Researcher: The target is the epsilon subunit of DNA polymerase III from Ectothiorhodospiraceae, possibly just one domain of it.

Its sequence is: MELADHIDRIVFLDTETTGFGPESGHRIVEIGAVEYDRNYNPTGRAFQTYLDPCRDIPGGAFRVHGLSRAFLARQPLFAGKADAFVEFVEGALVIIHNAPFDVGFLDKEFEIAGRRERMEEIATIACSVRIARSIHPGEKASLDALCVRYGVDNSQRDKHGALLDSHLLARMFCRMIAHHS

The starting design is a 72-residue minibinder: MKIEDIETFVKGLTKEEALEFLKELRAEVGSEVGREAYYAFLKALFTRDGPENFNYEGVTLEEAREAFERFR

Modelled complex:
Amino acid sequence: MELADHIDRIVFLDTETTGFGPESGHRIVEIGAVEYDRNYNPTGRAFQTYLDPCRDIPGGAFRVHGLSRAFLARQPLFAGKADAFVEFVEGALVIIHNAPFDVGFLDKEFEIAGRRERMEEIATIACSVRIARSIHPGEKASLDALCVRYGVDNSQRDKHGALLDSHLLARMFCRMIAHHS
Amino acid sequence: MKIEDIETFVKGLTKEEALEFLKELRAEVGSEVGREAYYAFLKALFTRDGPENFNYEGVTLEEAREAFERFR
């Protein structure tokens, strides 16, 4: 994928949540993001935080990510991390697997925190599911399926973590782009 | 958490809990993402419960059929 001349940073981002509907009171419990340069090399910079969602954690969500209510209750609110998050993603090409899902949650968190920022205004957003479906029409586009397809070791993915999944996404995406370009 | 995690999400849900999440997701179908989540949730429950036990108030045969078309 060719980058616009002014973009020097790529950020691969993932979130963990309490559920699947941000308009239904579900919240982000973890943000993970890893930085790559414009040549698709890792810079070594990352952003990670757990967040207190200010609600109970459904058992189904716990099965996915392993983050308990007791643990999350001691974590910062999104409002307390919003400045650092915006600084990390602002101006970058942010690549997210099924981006509309995570953007919906992030924009809701900005709204709850009383902030005016919205993801598509502060960063350029690309959806790796949409890109994968364009390259491999009719094929499964889940992160696990694409990791298998591109030879990325996902064997440590017992419980989902936002930072681990951001790393897996980055490795998978870079292999996919290299093969396609 | 992604749409693909819905299969794991539903494993521990009671039927009553699953119905409550279906109602939440039905309220979200005004967006494409919400519709995707709703139909992924239906498919995951059908896969978990099987045809003989898939009986959720307000879910029609046409909705179940659409879930499989989206995720076949």

Where does it sit?

Modeller: Its N-terminal end lies among the target's acidic Asp14, Glu16 and Asp102. Its helices meet the target loop from Gly19 to His26, the stretch from Pro58 to Val64, and Pro100 and Phe101. All structures and binding changes here are computed, not measured.

Researcher: Does K2R/T8S make a better binder than the starting design?

Modeller: No, it is predicted to be poorer. Binder Lys2 forms salt bridges with target Asp14 and Asp102, while arginine trades Asp102 for Asp165. Binder Ser8 keeps a backbone hydrogen bond but, lacking threonine's methyl, loses the packing against target Arg63 and Val64. Either substitution could be responsible, and the start remains the current lead.

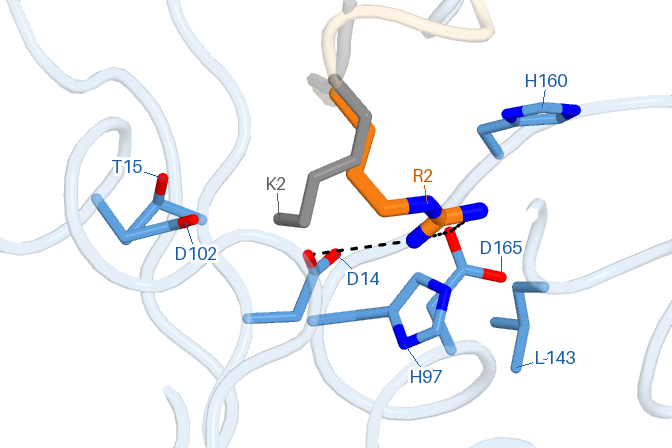
K2R, with the old side chain gray, the new one orange, and target residues including Asp14, Asp102 and Asp165 blue. Only one of the repeated predictions is pictured each time, with dashes for its possible hydrogen bonds; some don't hold up in repeat predictions, and the text doesn't count them.

Researcher: Would E24D/E28F tighten or loosen the grip?

Modeller: Loosen it greatly, the model predicts. From the binder's second helix, Glu24 hydrogen-bonds to target Ser24 and His26, and Glu28 to target Ser24 and the Glu23 backbone. The candidate cannot be placed reliably, but aspartate may fall short, and a phenyl ring cannot replace those bonds.

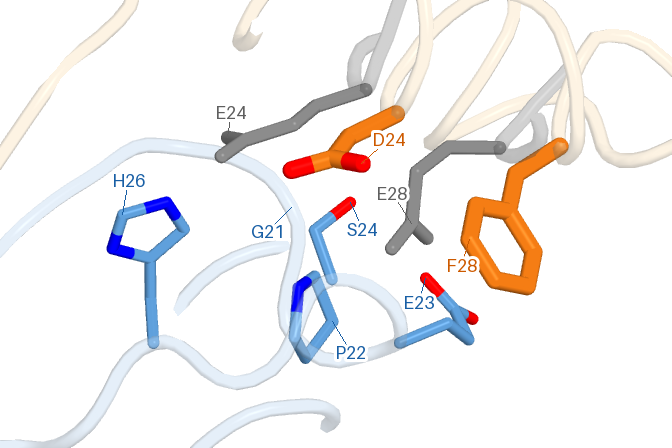
E24D and E28F beside target Glu23, Ser24 and His26.

Researcher: What does G12R/E28Y do to affinity?

Modeller: It sharply reduces predicted affinity, leaving the binding arrangement uncertain. Binder Gly12, in a loop, only grazes target Arg63. Losing the Glu28 carboxylate is a plausible cause, though the binder may also need glycine's flexibility.

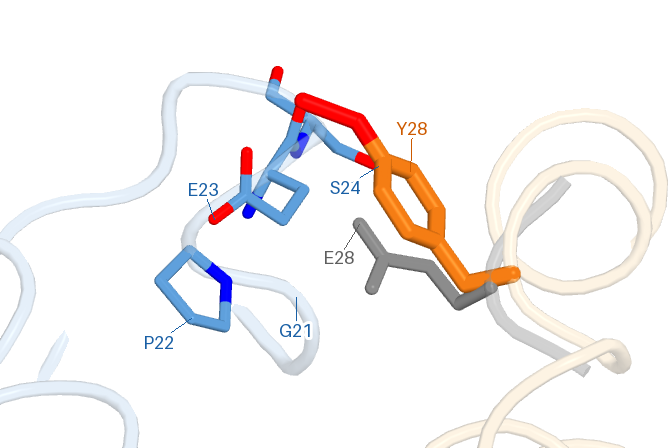
E28Y beside target Gly21 through Ser24.

Researcher: Is K2D/T8K a stronger binder than the current lead?

Modeller: No, it is modelled as weaker. Binder Asp2 gives up lysine's salt bridges for a hydrogen bond to the target's Leu143 backbone, bringing negative charge to an acidic region. Binder Lys8 still rests against target Arg63 and Val64 and bonds to the Asp158 backbone, but binder Met1 loses some of its contacts.

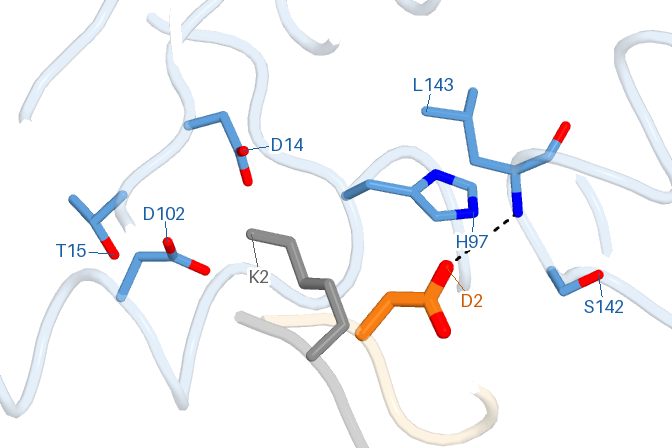
K2D with target Asp14, Asp102 and Leu143.

Researcher: Does M1Q/E28K help or hurt?

Modeller: It hurts predicted binding badly, and no dependable complex emerges. Binder Met1 normally nestles against target Gly19, Phe20, Ala61 and Val64, a largely nonpolar surface that probably suits glutamine less. Reversing the charge at binder position 28 could matter as much.

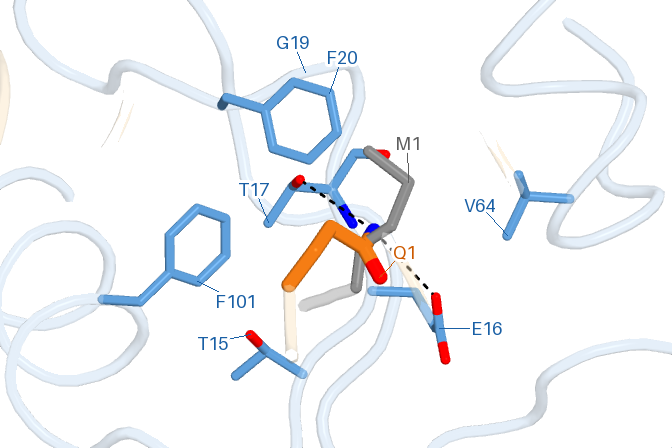
M1Q among target Gly19, Phe20 and Val64.

Researcher: Is the G12Y/E24L version a better binder?

Modeller: No, it is predicted to be far poorer. Leucine's side chain cannot reproduce binder Glu24's hydrogen bond to target His26, and tyrosine adds bulk to the binder loop. These are inferences, since the candidate's position on the target is unresolved.

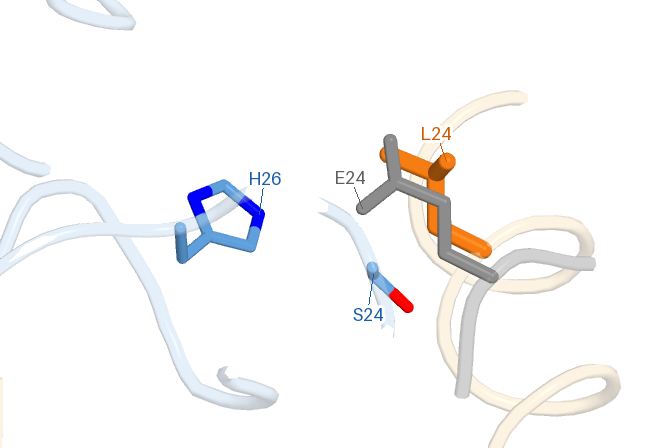
E24L beside target Ser24 and His26.

Researcher: Would K2F/D5L tighten or loosen the hold?

Modeller: Loosen it, by prediction. Binder Phe2 lies against target Phe20 and Phe101, abandoning the salt bridges. Binder Leu5 touches target Val64 and His160 without aspartate's hydrogen bond to His160. Binder Met1 also loses its backbone bonds to target Thr15 and Glu16. Nonpolar contact apparently fails to repay these polar losses.

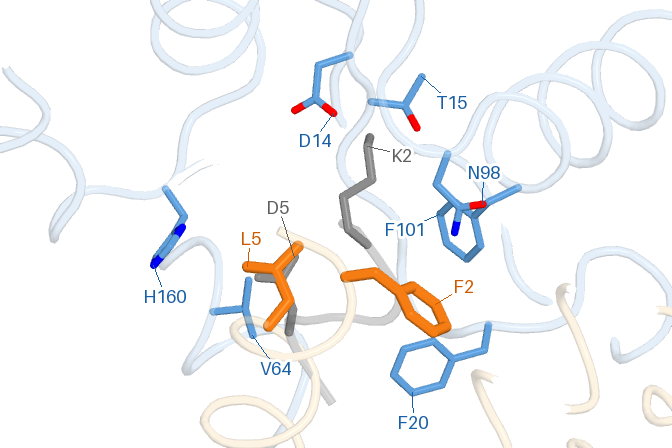
K2F and D5L with target Phe20, Val64, Phe101 and His160.

Researcher: How does G12D/E24A affect affinity?

Modeller: Computed affinity falls steeply, with no trustworthy placement to inspect. Alanine cannot bond to target His26 as binder Glu24 does, but the binder's loop glycine is replaced too, so the effects cannot be separated.

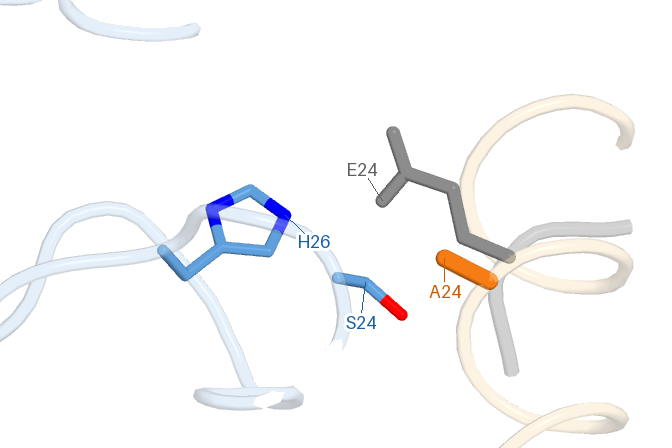
E24A next to target Ser24 and His26.

Researcher: Is D5E/P51L stronger than the current lead?

Modeller: No, it is expected to be much weaker. The longer binder Glu5 loses the hydrogen bond to target His160 and approaches target Glu16 and Asp165, which probably repel it. Binder Met1 loses its backbone bonds, and Lys2 its bridge to target Asp102. Binder position 51 makes no lasting target contact either way.

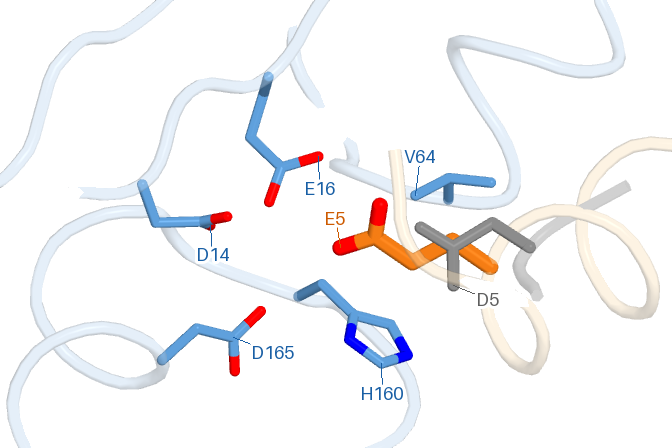
D5E near target Glu16, His160 and Asp165.

Researcher: Does F9Y/E28L help or hurt?

Modeller: It hurts greatly in the prediction. Phe9, in the binder's first helix, fits against target Phe20, Gly60 and Ala61, where an added hydroxyl might crowd. Leucine also removes binder Glu28's hydrogen-bonding group. Without a credible bound structure, both explanations stay tentative.

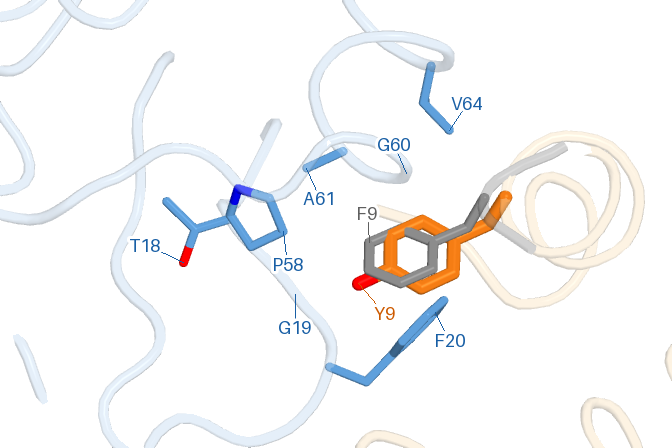
F9Y among target Phe20, Gly60 and Ala61.

Researcher: Does I6M/S31T make a better binder?

Modeller: Yes, it is predicted to be better. Binder Met6 leans on target Phe20 as isoleucine does, and binder loop position 31 has no stable target contact before or after. Binder Phe21 gains contact with target His26. Flexible methionine may let the helices settle differently, but neither substitution can take sole credit. Both carry forward in the current lead.

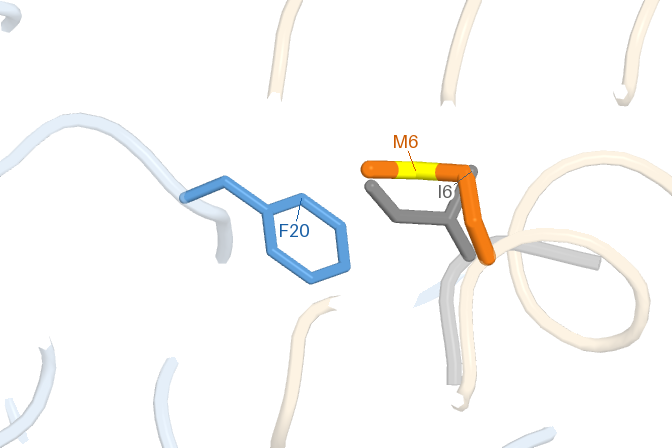
I6M beside target Phe20.

Researcher: Would M6I/F21Y tighten or loosen that lead's grip?

Modeller: Loosen it, according to the model. The restored binder Ile6 still meets target Phe20, but binder Tyr21 only skims target His26 and Pro58, where phenylalanine sits snugly. The hydroxyl may disturb that fit, and the reversion may contribute. Added backbone bonds to target Arg63 do not make up the difference.

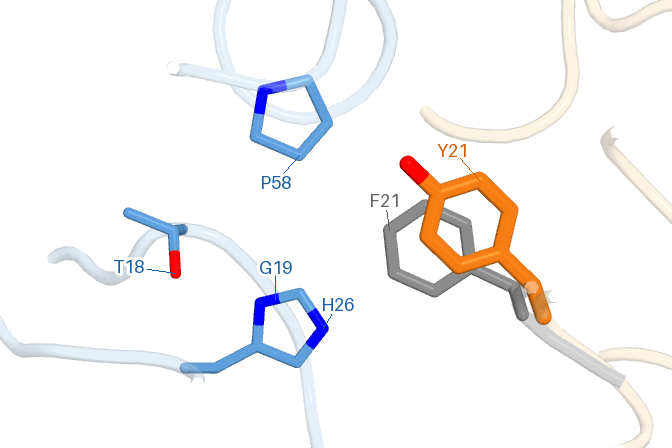
F21Y with target His26 and Pro58.

Researcher: What does I3Y/E28H do to affinity?

Modeller: It lowers modelled affinity a great deal. Binder Tyr3 makes fuller contact with target Phe20 and Asn98 than isoleucine. Binder His28 still bonds to target Ser24, but loses glutamate's bonds to the Glu23 and Ser24 backbone, suggesting that polarity alone is not enough there. Binder Lys2 also loses its bridge to target Asp102.

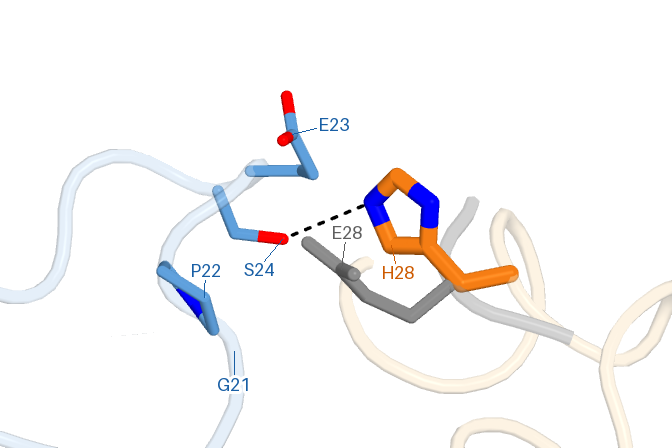
E28H beside target Glu23 and Ser24.

Researcher: Is E17H/A37M a stronger binder?

Modeller: No, it is predicted to be far weaker. Binder position 17 loses a faint contact with target Gly59, while binder Met37 reaches target Phe20 and Phe101, where alanine scarcely meets Phe20. Binder Met1 loses contact with target Gly19, and binder Phe21 with target His26, so the extra bulk may displace the binder.

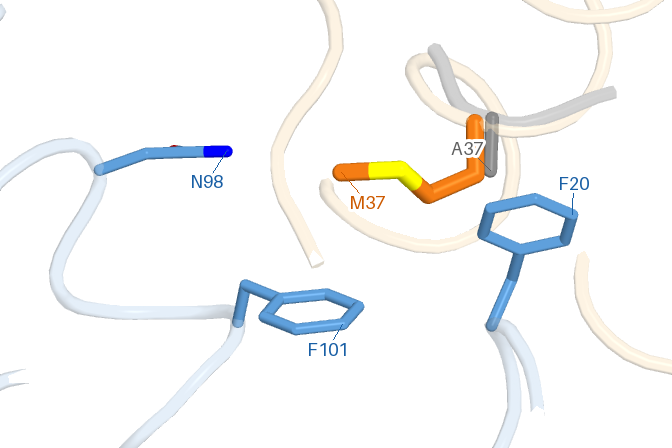
A37M with target Phe20, Asn98 and Phe101.

Researcher: Does M6I/G12F help or hurt?

Modeller: It hurts computed binding severely. Binder Ile6 keeps contact with target Phe20, and binder Phe12 lies against target Arg63, which glycine only brushes. The contacts do not explain the drop, though the loop may need a shape that glycine allows.

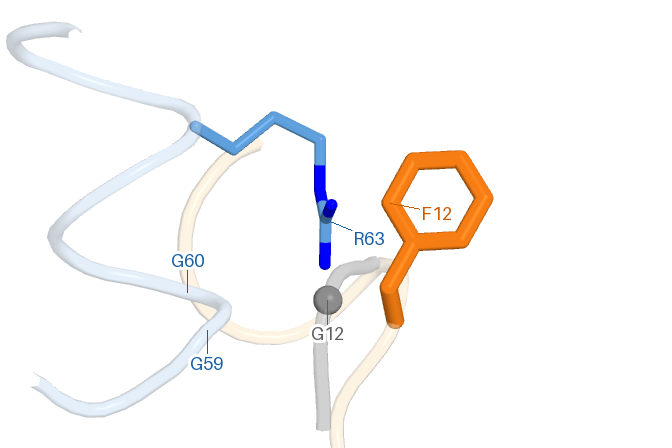
G12F near target Gly59, Gly60 and Arg63.

Researcher: Is V29T/A64L a better binder than the current lead?

Modeller: Yes, it is modelled as better. These positions, in the binder's second and fourth helices, have no persistent target contact before or after. Elsewhere, binder Ile3 gains contact with target Phe101, while binder Thr8 and Glu36 gain hydrogen bonds to target Arg63 and Asn98, respectively. The effect is presumably indirect, and the pair joins the current lead.

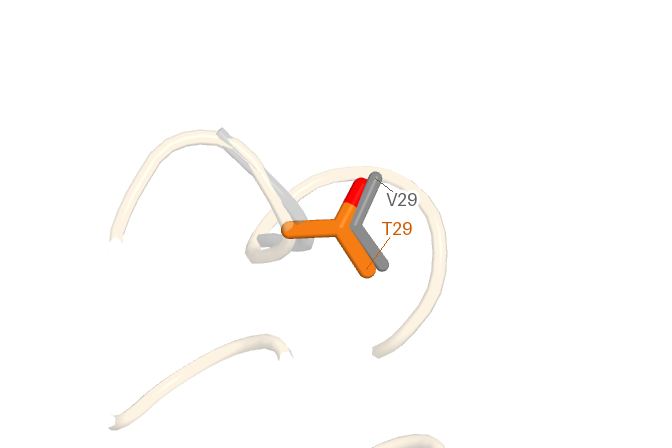
V29T, with no target residue near enough to be drawn.

Researcher: Would L13E/V33A tighten or loosen the grip?

Modeller: Loosen it greatly, by prediction. Binder Glu13 gains a salt bridge to target Arg63, which leucine hardly reaches, and a bond to the Gly60 backbone. But Ala33, in the binder's third helix, keeps target Pro100 while losing Phe101, and the recent gains at binder Ile3 and Glu36 vanish. Lost packing may outweigh the new bridge, or Leu13 may support the binder's fold.

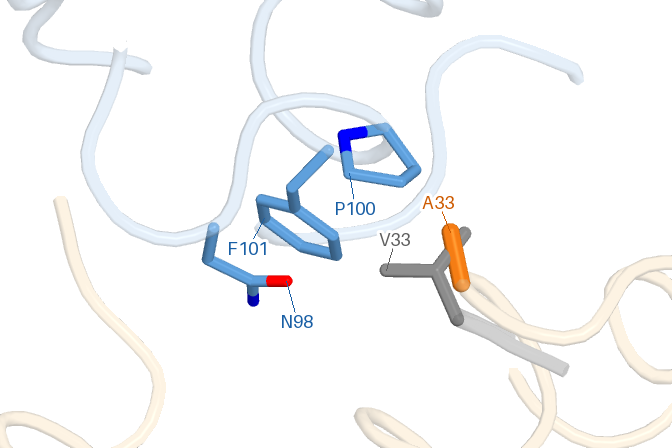
V33A beside target Asn98, Pro100 and Phe101.

Researcher: Which design is best overall?

Modeller: The one carrying I6M/V29T/S31T/A64L, which has a confidently modelled interface and is predicted to bind far better than the start.

Its sequence is: MKIEDMETFVKGLTKEEALEFLKELRAETGTEVGREAYYAFLKALFTRDGPENFNYEGVTLEELREAFERFR

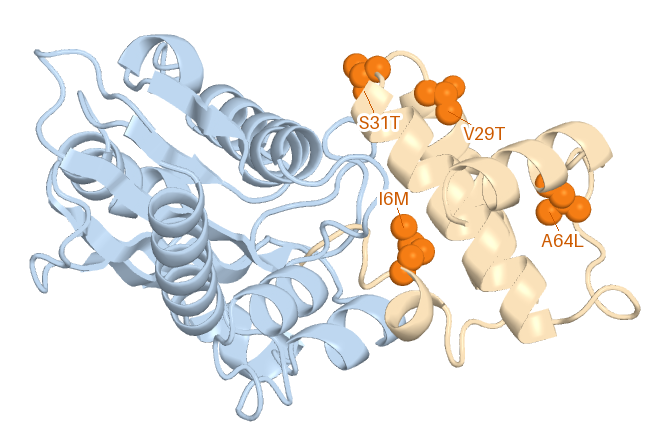
The final complex, with the target pale blue, the binder pale orange, and side chains that differ from the start as orange spheres.

Researcher: What does this target want from a binder?

Modeller: Substitutions come in pairs here, so single-position preferences are inferences. The predictions favor binder Met1 with its backbone bonded to target Thr15 and Glu16, Lys2 paired with target Asp14, and a short Asp5 bonded to target His160. They favor glutamates at binder positions 24 and 28, with the reach and hydrogen-bond acceptors to engage the loop around target Ser24.

They also favor nonpolar side chains: binder Met6, Phe9 and Leu25 around target Phe20, binder Phe21 against target His26 and Pro58, and binder Val33 against target Pro100 and Phe101. Positions outside the interface can matter too.

They disfavor replacing either of those glutamates or binder Gly12, pushing negative charge toward the target's acidic cluster, and gaining a new contact at the expense of established ones.